# Tuning a helical minibinder against a Brochothrix N-acetyltransferase

The target is an N-acetyltransferase from Brochothrix, or possibly one domain of it.

Target sequence: MTPITITKNDSSYQITPRWATPDDYHSVWNLLLQKAKAFKESGSSQWSALLDGVDSHNTKYRITNNEVMVYEYNSQIIGAVILLHEQSTWDTQLWGKDKAKVFYIHRLMVSNEFNGMNLGSHMLKHIEEIAESLSISSLRLDYLNSNKFLKQFYTINGFTVTKKHQEFTTMQKAVSLN

Starting binder, 64 residues: NDDDEELAEYLSADDLQAMAELIDQLERNGPGDPETAALVARLESLFVRLFEAYLRRRSASLYR

The two are predicted to dock like this:
């Protein structure tokens, strides 16, 4: 896949996106733990089962199903995201059954070492480019309402609210198709 | 129902996500026989009920 170039403070970072393989499980698991720890430090109980060693996100299954994209820099995985082209049980509940050709984005994660480098926005742009090449009409996601950062982050990246539940908000972004 | 509401009191968003992930895995990677399909359907029905009870519990909290 085409590398992502991030420039900051006269430094250039070449980041290579690729689909995860089973050999990547430990590295993806470590990203999940980084995010769970950050949630705990901010007073959130989100992802707390991961801190107890329980893979509540079923990461091995998603990797084996070729549904995890990783972002690699200097042989280290510094970003990861789950991309589904079929509705999960979770997506069906939040969106209703839908045959639309869409990507469902889950668990977008950036290594703490890349905080402040806008890698998350670069990842979303890369995901949109993949979607366009696959004739996927939109990107869909949801987030916990208590996470004010994610609301702002996705809004800045061109996502719009589709539905607000008491606990979750769904958002989508149209993909330009030729 | 009262049992759904009582169980939802102990559930987090993470618990619901974990349940959804396990249902997905069972549906896709299970043996694919009618007994497994029936189990998946029952688990999906339970997930829908617990998810809705979870949301109702949060909605009631907002009106305090």
């Amino acid at each position: 896949m085409t590398p992502i170039t991030i420039t900051k403070n006269d430094s250039s970072y070449q980041i290579t996106p690729r689909w995860a393989t089973p050999d990547d499980y430990h590295s993806v698991w470590n990203l999940l733990l980084q995010k769970a720890k950050a949630f705990k430090e901010s007073g959130s109980s989100q992802w707390s089962a991961l801190l107890d060693g329980v893979d509540s996100h079923n990461t091995k299954y998603r990797i084996t199903n070729n549904e995890v994209m990783v972002y690699e820099y200097n042989s280290q995985i510094i970003g990861a995201v789950i991309l589904l082209h079929e509705q999960s049980t979770w997506d069906t509940q939040l969106w209703g059954k839908d045959k639309a050709k869409v990507f469902y984005i889950h668990r977008l994660m950036v290594s703490n070492e890349f905080n402040g480098m806008n890698l998350g926005s670069h990842m979303l742009k890369h995901i949109e480019e993949i979607a366009e090449s696959l004739s996927i009409s939109s990107l869909r996601l949801d987030y916990l309402n208590s996470n004010k950062f994610l609301k702002q982050f996705y809004t800045i990246n061109g996502f719009t609210v589709t539905k607000k539940h008491q606990e979750f908000t769904t958002m989508q972004k149209a993909v330009s198709l030729n | 129902n009262d049992d759904d509401e009582e169980l939802a009191e102990y559930l987090s968003a993470d618990d619901l996500q974990a349940m959804a992930e396990l249902i997905d895995q069972l549906e896709r990677n299970g043996p694919g026989d009618p007994e497994t399909a029936a189990l998946v359907a029952r688990l999906e029905s339970l997930f829908v009920r617990l998810f809705e009870a979870y949301l109702r519990r949060r909605s009631a909290s907002l009106y305090r």

All structures and outcomes here come from a prediction model, so real binding may differ.

The binder lays its second and third helices against the enzyme. Helix 2 makes a largely polar seam, running from binder D14, beside the target's W47, through E21 and D24, both paired with the target's R62, to R28 on the target's Y61. Helix 3 is more aromatic: its F47 and F51 cover the target helix bearing T89, W90 and Q93, and its Y54 and L55 reach the target's F168.

Each candidate is built on the best design so far, the baseline, and compared with it.

## 1. D24V

Binder D24 forms a salt bridge with the target's R62, touches S88 and hydrogen-bonds to both the backbone and side chain of T89. With valine here, the candidate scores far below the baseline. The model cannot place it reliably, probably because valine offers neither a charge for the arginine nor an acceptor for T89.

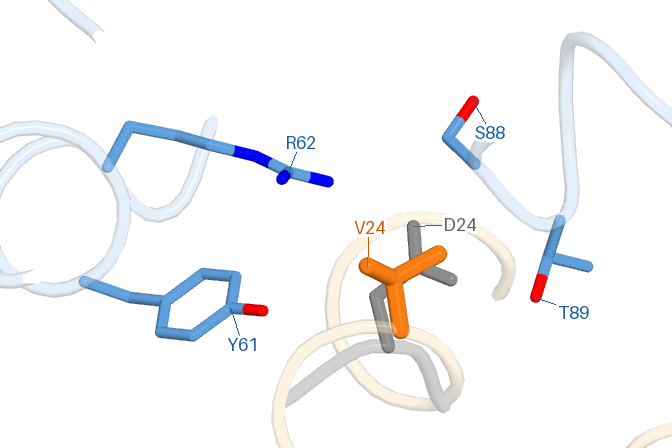
D24V overlaid on the baseline pose near target Y61, R62, S88 and T89, with the old side chain gray, the new one orange and target residues blue. Only one of the repeated predictions is pictured each time, with dashes for its possible hydrogen bonds; a bond that most other predictions lack is treated as absent in the text.

## 2. A20N

Binder A20, on helix 2, nestles against the target's T89 and W90. Predicted affinity falls sharply with asparagine, and no dependable pose emerges. I suspect that a space suited to a methyl group cannot take a larger, polar amide.

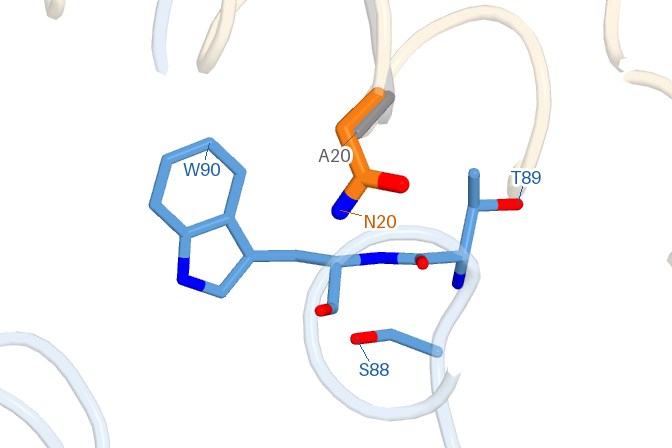
A20N overlaid on the baseline pose, with target S88, T89 and W90.

## 3. A13R

Binder A13, early in helix 2, touches the target's F168. Arginine leaves the modelled interaction about as strong as before, and is not kept. It reaches the target's W90 and L144 and forms a salt bridge with D142, while binder E21 loses its bridge to target R107. Gains and losses may simply cancel.

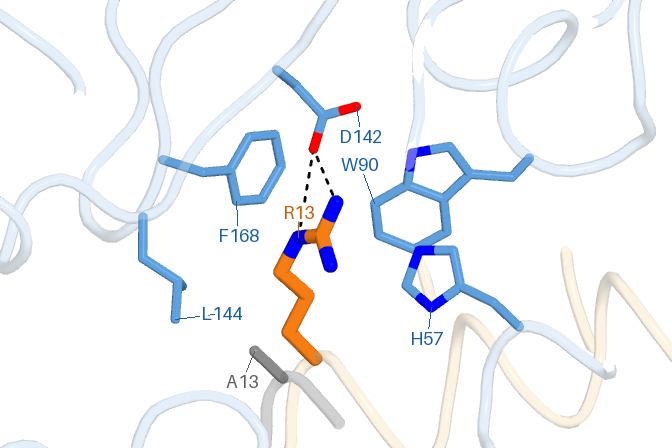
A13R with target H57, W90, D142, L144 and F168.

## 4. A18L

Binder A18 rests against S56 in a target loop. The leucine candidate scores level with the baseline, so alanine stays. L18 still touches S56 and adds a backbone hydrogen bond to it, but binder D14 loses its bond to target W47. This polar loop seems to offer little reward for extra hydrophobic bulk.

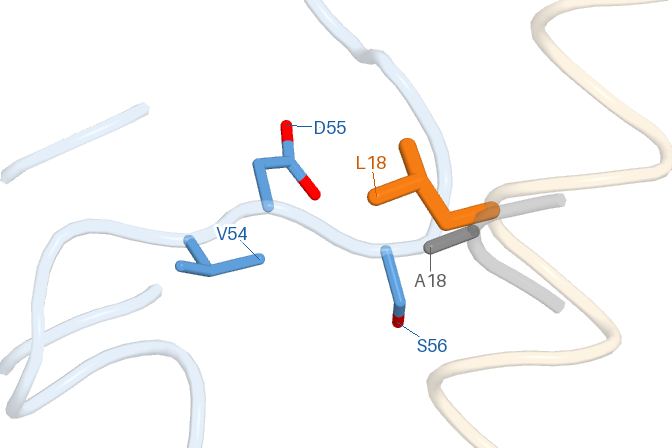
A18L with target V54, D55 and S56.

## 5. A20G/V48F

Binder A20 sits on the target's T89 and W90, while V48, on helix 3, only grazes Q93. The pair is predicted to bind more weakly. F48 spreads over the target's T89, T92 and Q93, and G20 makes a backbone hydrogen bond to T89, but the alanine's packing is gone, as is binder D24's bond to the T89 side chain. Losing the methyl is a plausible cost, though the phenylalanine could also be responsible.

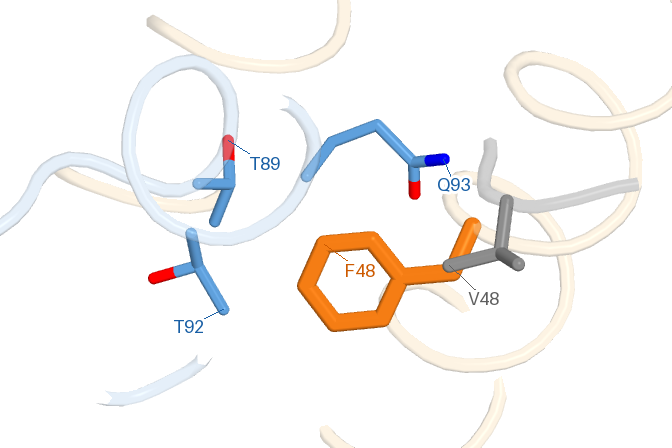
V48F with target T89, T92 and Q93.

## 6. D24I/F51Y

Binder D24 ties the target's R62 to T89, and F51 lies among the target's W90, Q93, L94 and F168. The modelled interaction gets much weaker, and the binder's placement becomes uncertain. Isoleucine lacks the carboxylate just as valine does, which could account for the whole loss, so we learn little about tyrosine at 51.

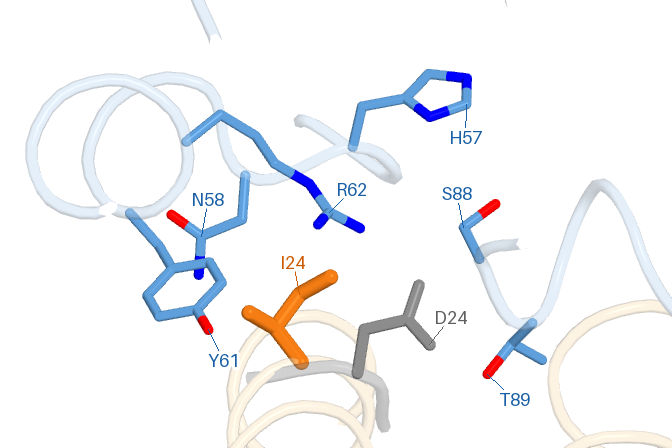
D24I with target H57, N58, Y61, R62, S88 and T89.

## 7. E52D

Binder E52, on helix 3, hydrogen-bonds to the target's Q93. Shortening it is expected to make little difference, and the baseline stands. Aspartate keeps the bond, so either length of acid apparently serves.

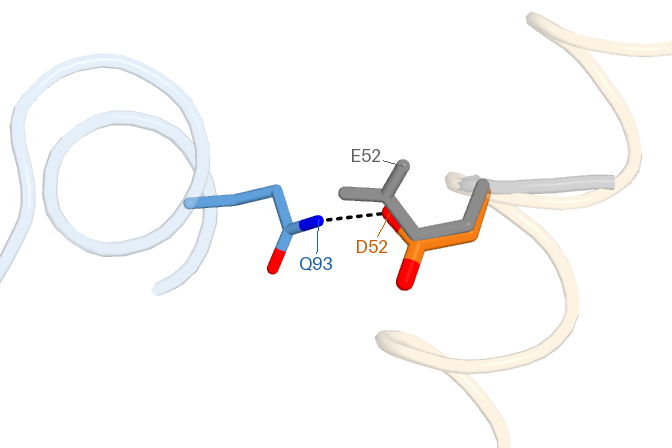
E52D with target Q93.

## 8. N29I/F51A

Binder N29 leans on the target's Y61 at the far end of helix 2, and F51 fills the patch between W90 and F168. This candidate scores below the baseline. I29 finds no lasting partner, and A51 keeps only the target's Q93, although binder L55 picks up target L94 and H165. The missing ring is the likelier cause, since it covered so much nonpolar surface, but the two substitutions are not separated.

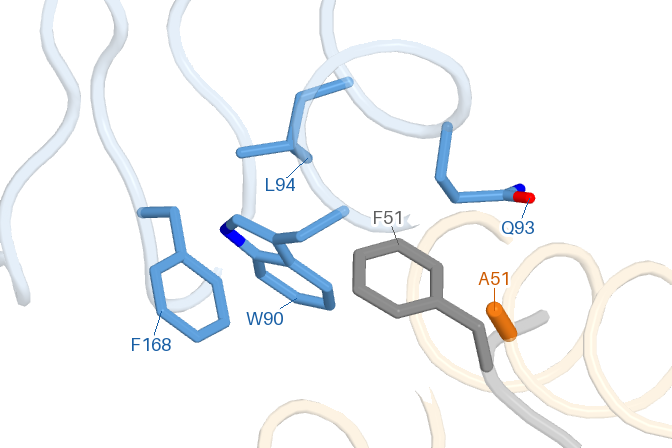
F51A with target W90, Q93, L94 and F168.

## 9. L22M/D24F

Binder L22 just brushes the target's N58, whereas D24 holds R62 and T89. Predicted affinity falls a long way. M22 makes no stable contact, and F24 lies against the target's Y61 with none of the aspartate's polar bonds. As with valine and isoleucine, hydrophobic bulk appears to be a poor replacement for the carboxylate.

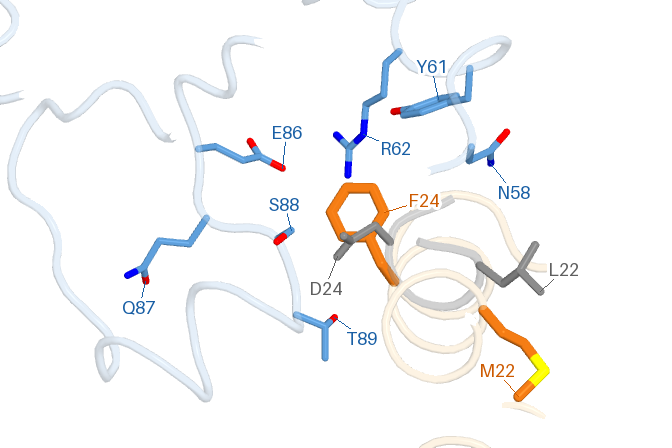
D24F and L22M with target N58, Y61, R62, E86, Q87, S88 and T89.

## 10. N29K/R58K

Binder N29 touches the target's Y61, and binder R58, late in helix 3, lies against the target's E167. Predicted affinity is essentially unchanged, and neither lysine is kept. K58 preserves the contact and the positive charge, while K29 has no persistent partner. The contact at 29 therefore looks dispensable, which strengthens the case against F51A in candidate 8.

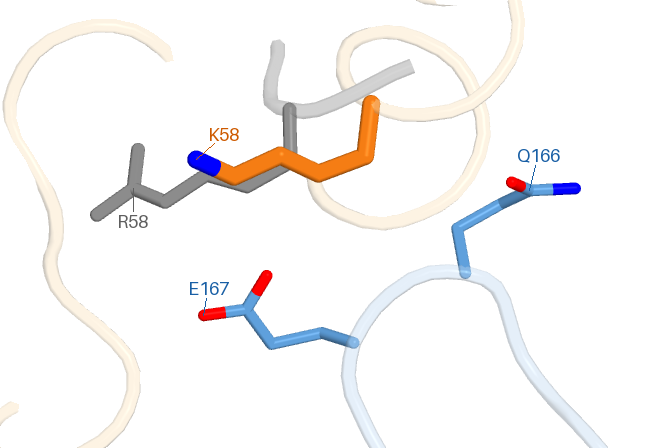
R58K with target Q166 and E167.

## 11. F47L/F51L

Binder F47 covers the target's T89, W90 and Q93, and F51 continues that surface to L94 and F168. Together the leucines are expected to hurt badly, and the model finds no convincing pose. Hydrophobicity alone seems insufficient: the patch probably needs the breadth of an aromatic ring at one or both positions.

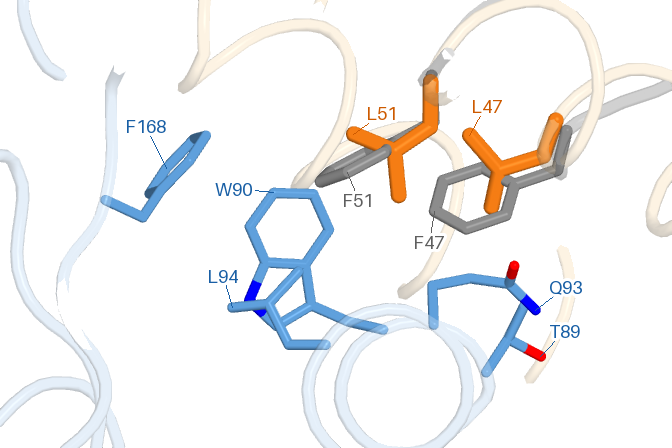
F47L and F51L with target T89, W90, Q93, L94 and F168.

## 12. E44K

Binder E44, on helix 3, makes only glancing contact with the target's T89. The lysine candidate is predicted to bind more tightly and becomes the baseline. K44 is just as peripheral, so the contacts do not explain the gain. One guess is that reversing a charge on this acidic binder improves the longer-range electrostatics.

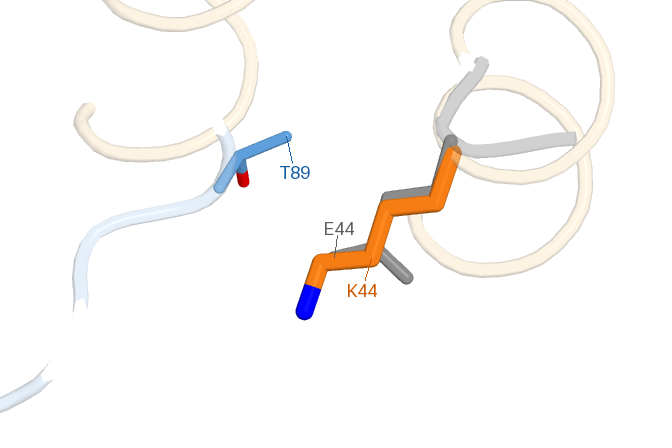
E44K with target T89.

## 13. Q17N/N29S

Binder Q17, on helix 2, lies against the target's W90, and N29 now only skims Y61 and N65. The result scores far below the new baseline. N17 keeps W90 and gains a hydrogen bond to target R107, while S29 has no regular contact. Elsewhere, binder F47 loses W90 and binder Y54 loses a hydrogen bond to target E167. Since position 29 tolerated lysine, I lean toward the shorter side chain at 17 unsettling the packing around W90, but this is not tested alone.

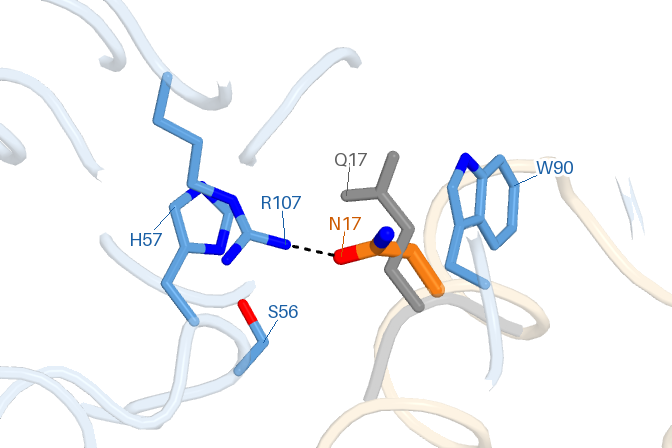
Q17N with target S56, H57, W90 and R107.

## 14. Q17Y/S59A

Binder Q17 touches the target's W90, and S59, late in helix 3, is barely within reach of Q166. The modelled interaction gets stronger, and both substitutions join E44K in the baseline. Y17 lies against both W90 and R107, and A59 settles onto Q166. A broad ring suits tryptophan and arginine neighbors, and alanine favors a helix more than serine does, so either change or both could be responsible.

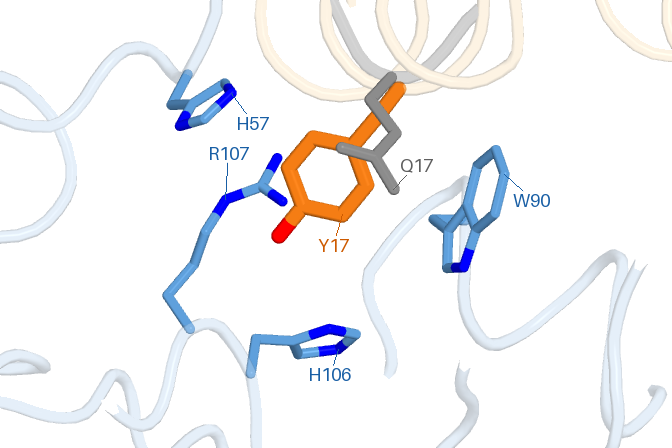
Q17Y with target H57, W90, H106 and R107.

## 15. F47N

Binder F47 spans the target's T89, W90 and Q93. Asparagine is predicted to bind far more weakly, and phenylalanine stays. N47 hydrogen-bonds to Q93 but gives up the ring's packing. New contacts elsewhere, including a salt bridge from binder R58 to target E167, do not compensate. This single substitution suggests that covering the surface matters more than bonding to its edge.

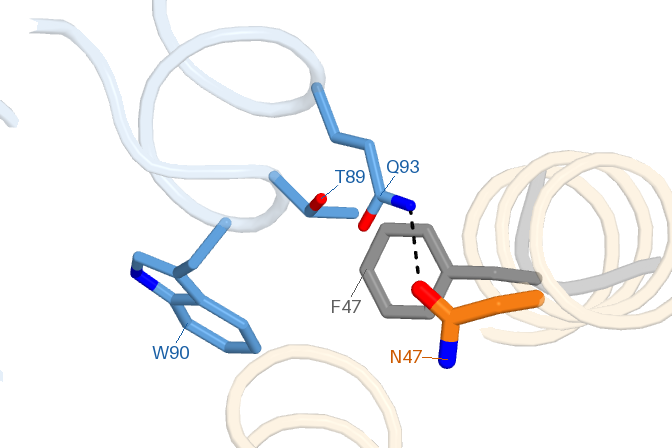
F47N with target T89, W90 and Q93.

## What this target wants

The best design is candidate 14, carrying Q17Y/E44K/S59A. It scores far above the starting binder, and its interface is modelled with confidence.

Final sequence: NDDDEELAEYLSADDLYAMAELIDQLERNGPGDPETAALVARLKSLFVRLFEAYLRRRAASLYR

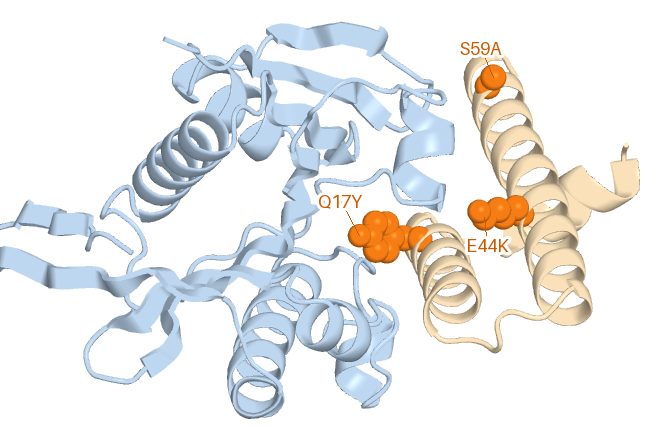
The final complex, with the target pale blue, the binder pale orange and the side chains that differ from the start as orange spheres.

The predictions favor a polar anchor beside an aromatic patch. The anchor is binder D24, whose carboxylate links the target's R62 and T89; every candidate with a hydrophobic residue there scores far lower. Binder D14, E21, Q25 and R28 complete the polar seam, though they are not varied here.

The patch centers on the target's W90. It favors phenylalanine at binder position 47 and probably at 51, with a small alanine fitted in at 20. Tyrosine at 17 and alanine at 59 are favored as a pair, and lysine at 44 is expected to help for reasons the contacts leave open. Binder positions 13, 18, 29, 52 and 58 each accept an alternative with little predicted effect.

The changes to avoid, on these predictions, are removing the acid at 24, crowding position 20, shrinking the rings at 47 and 51 and, less certainly, shortening residue 17. A new hydrogen bond or salt bridge is no assurance of better predicted affinity, especially if packing around the target's W90 is lost along the way.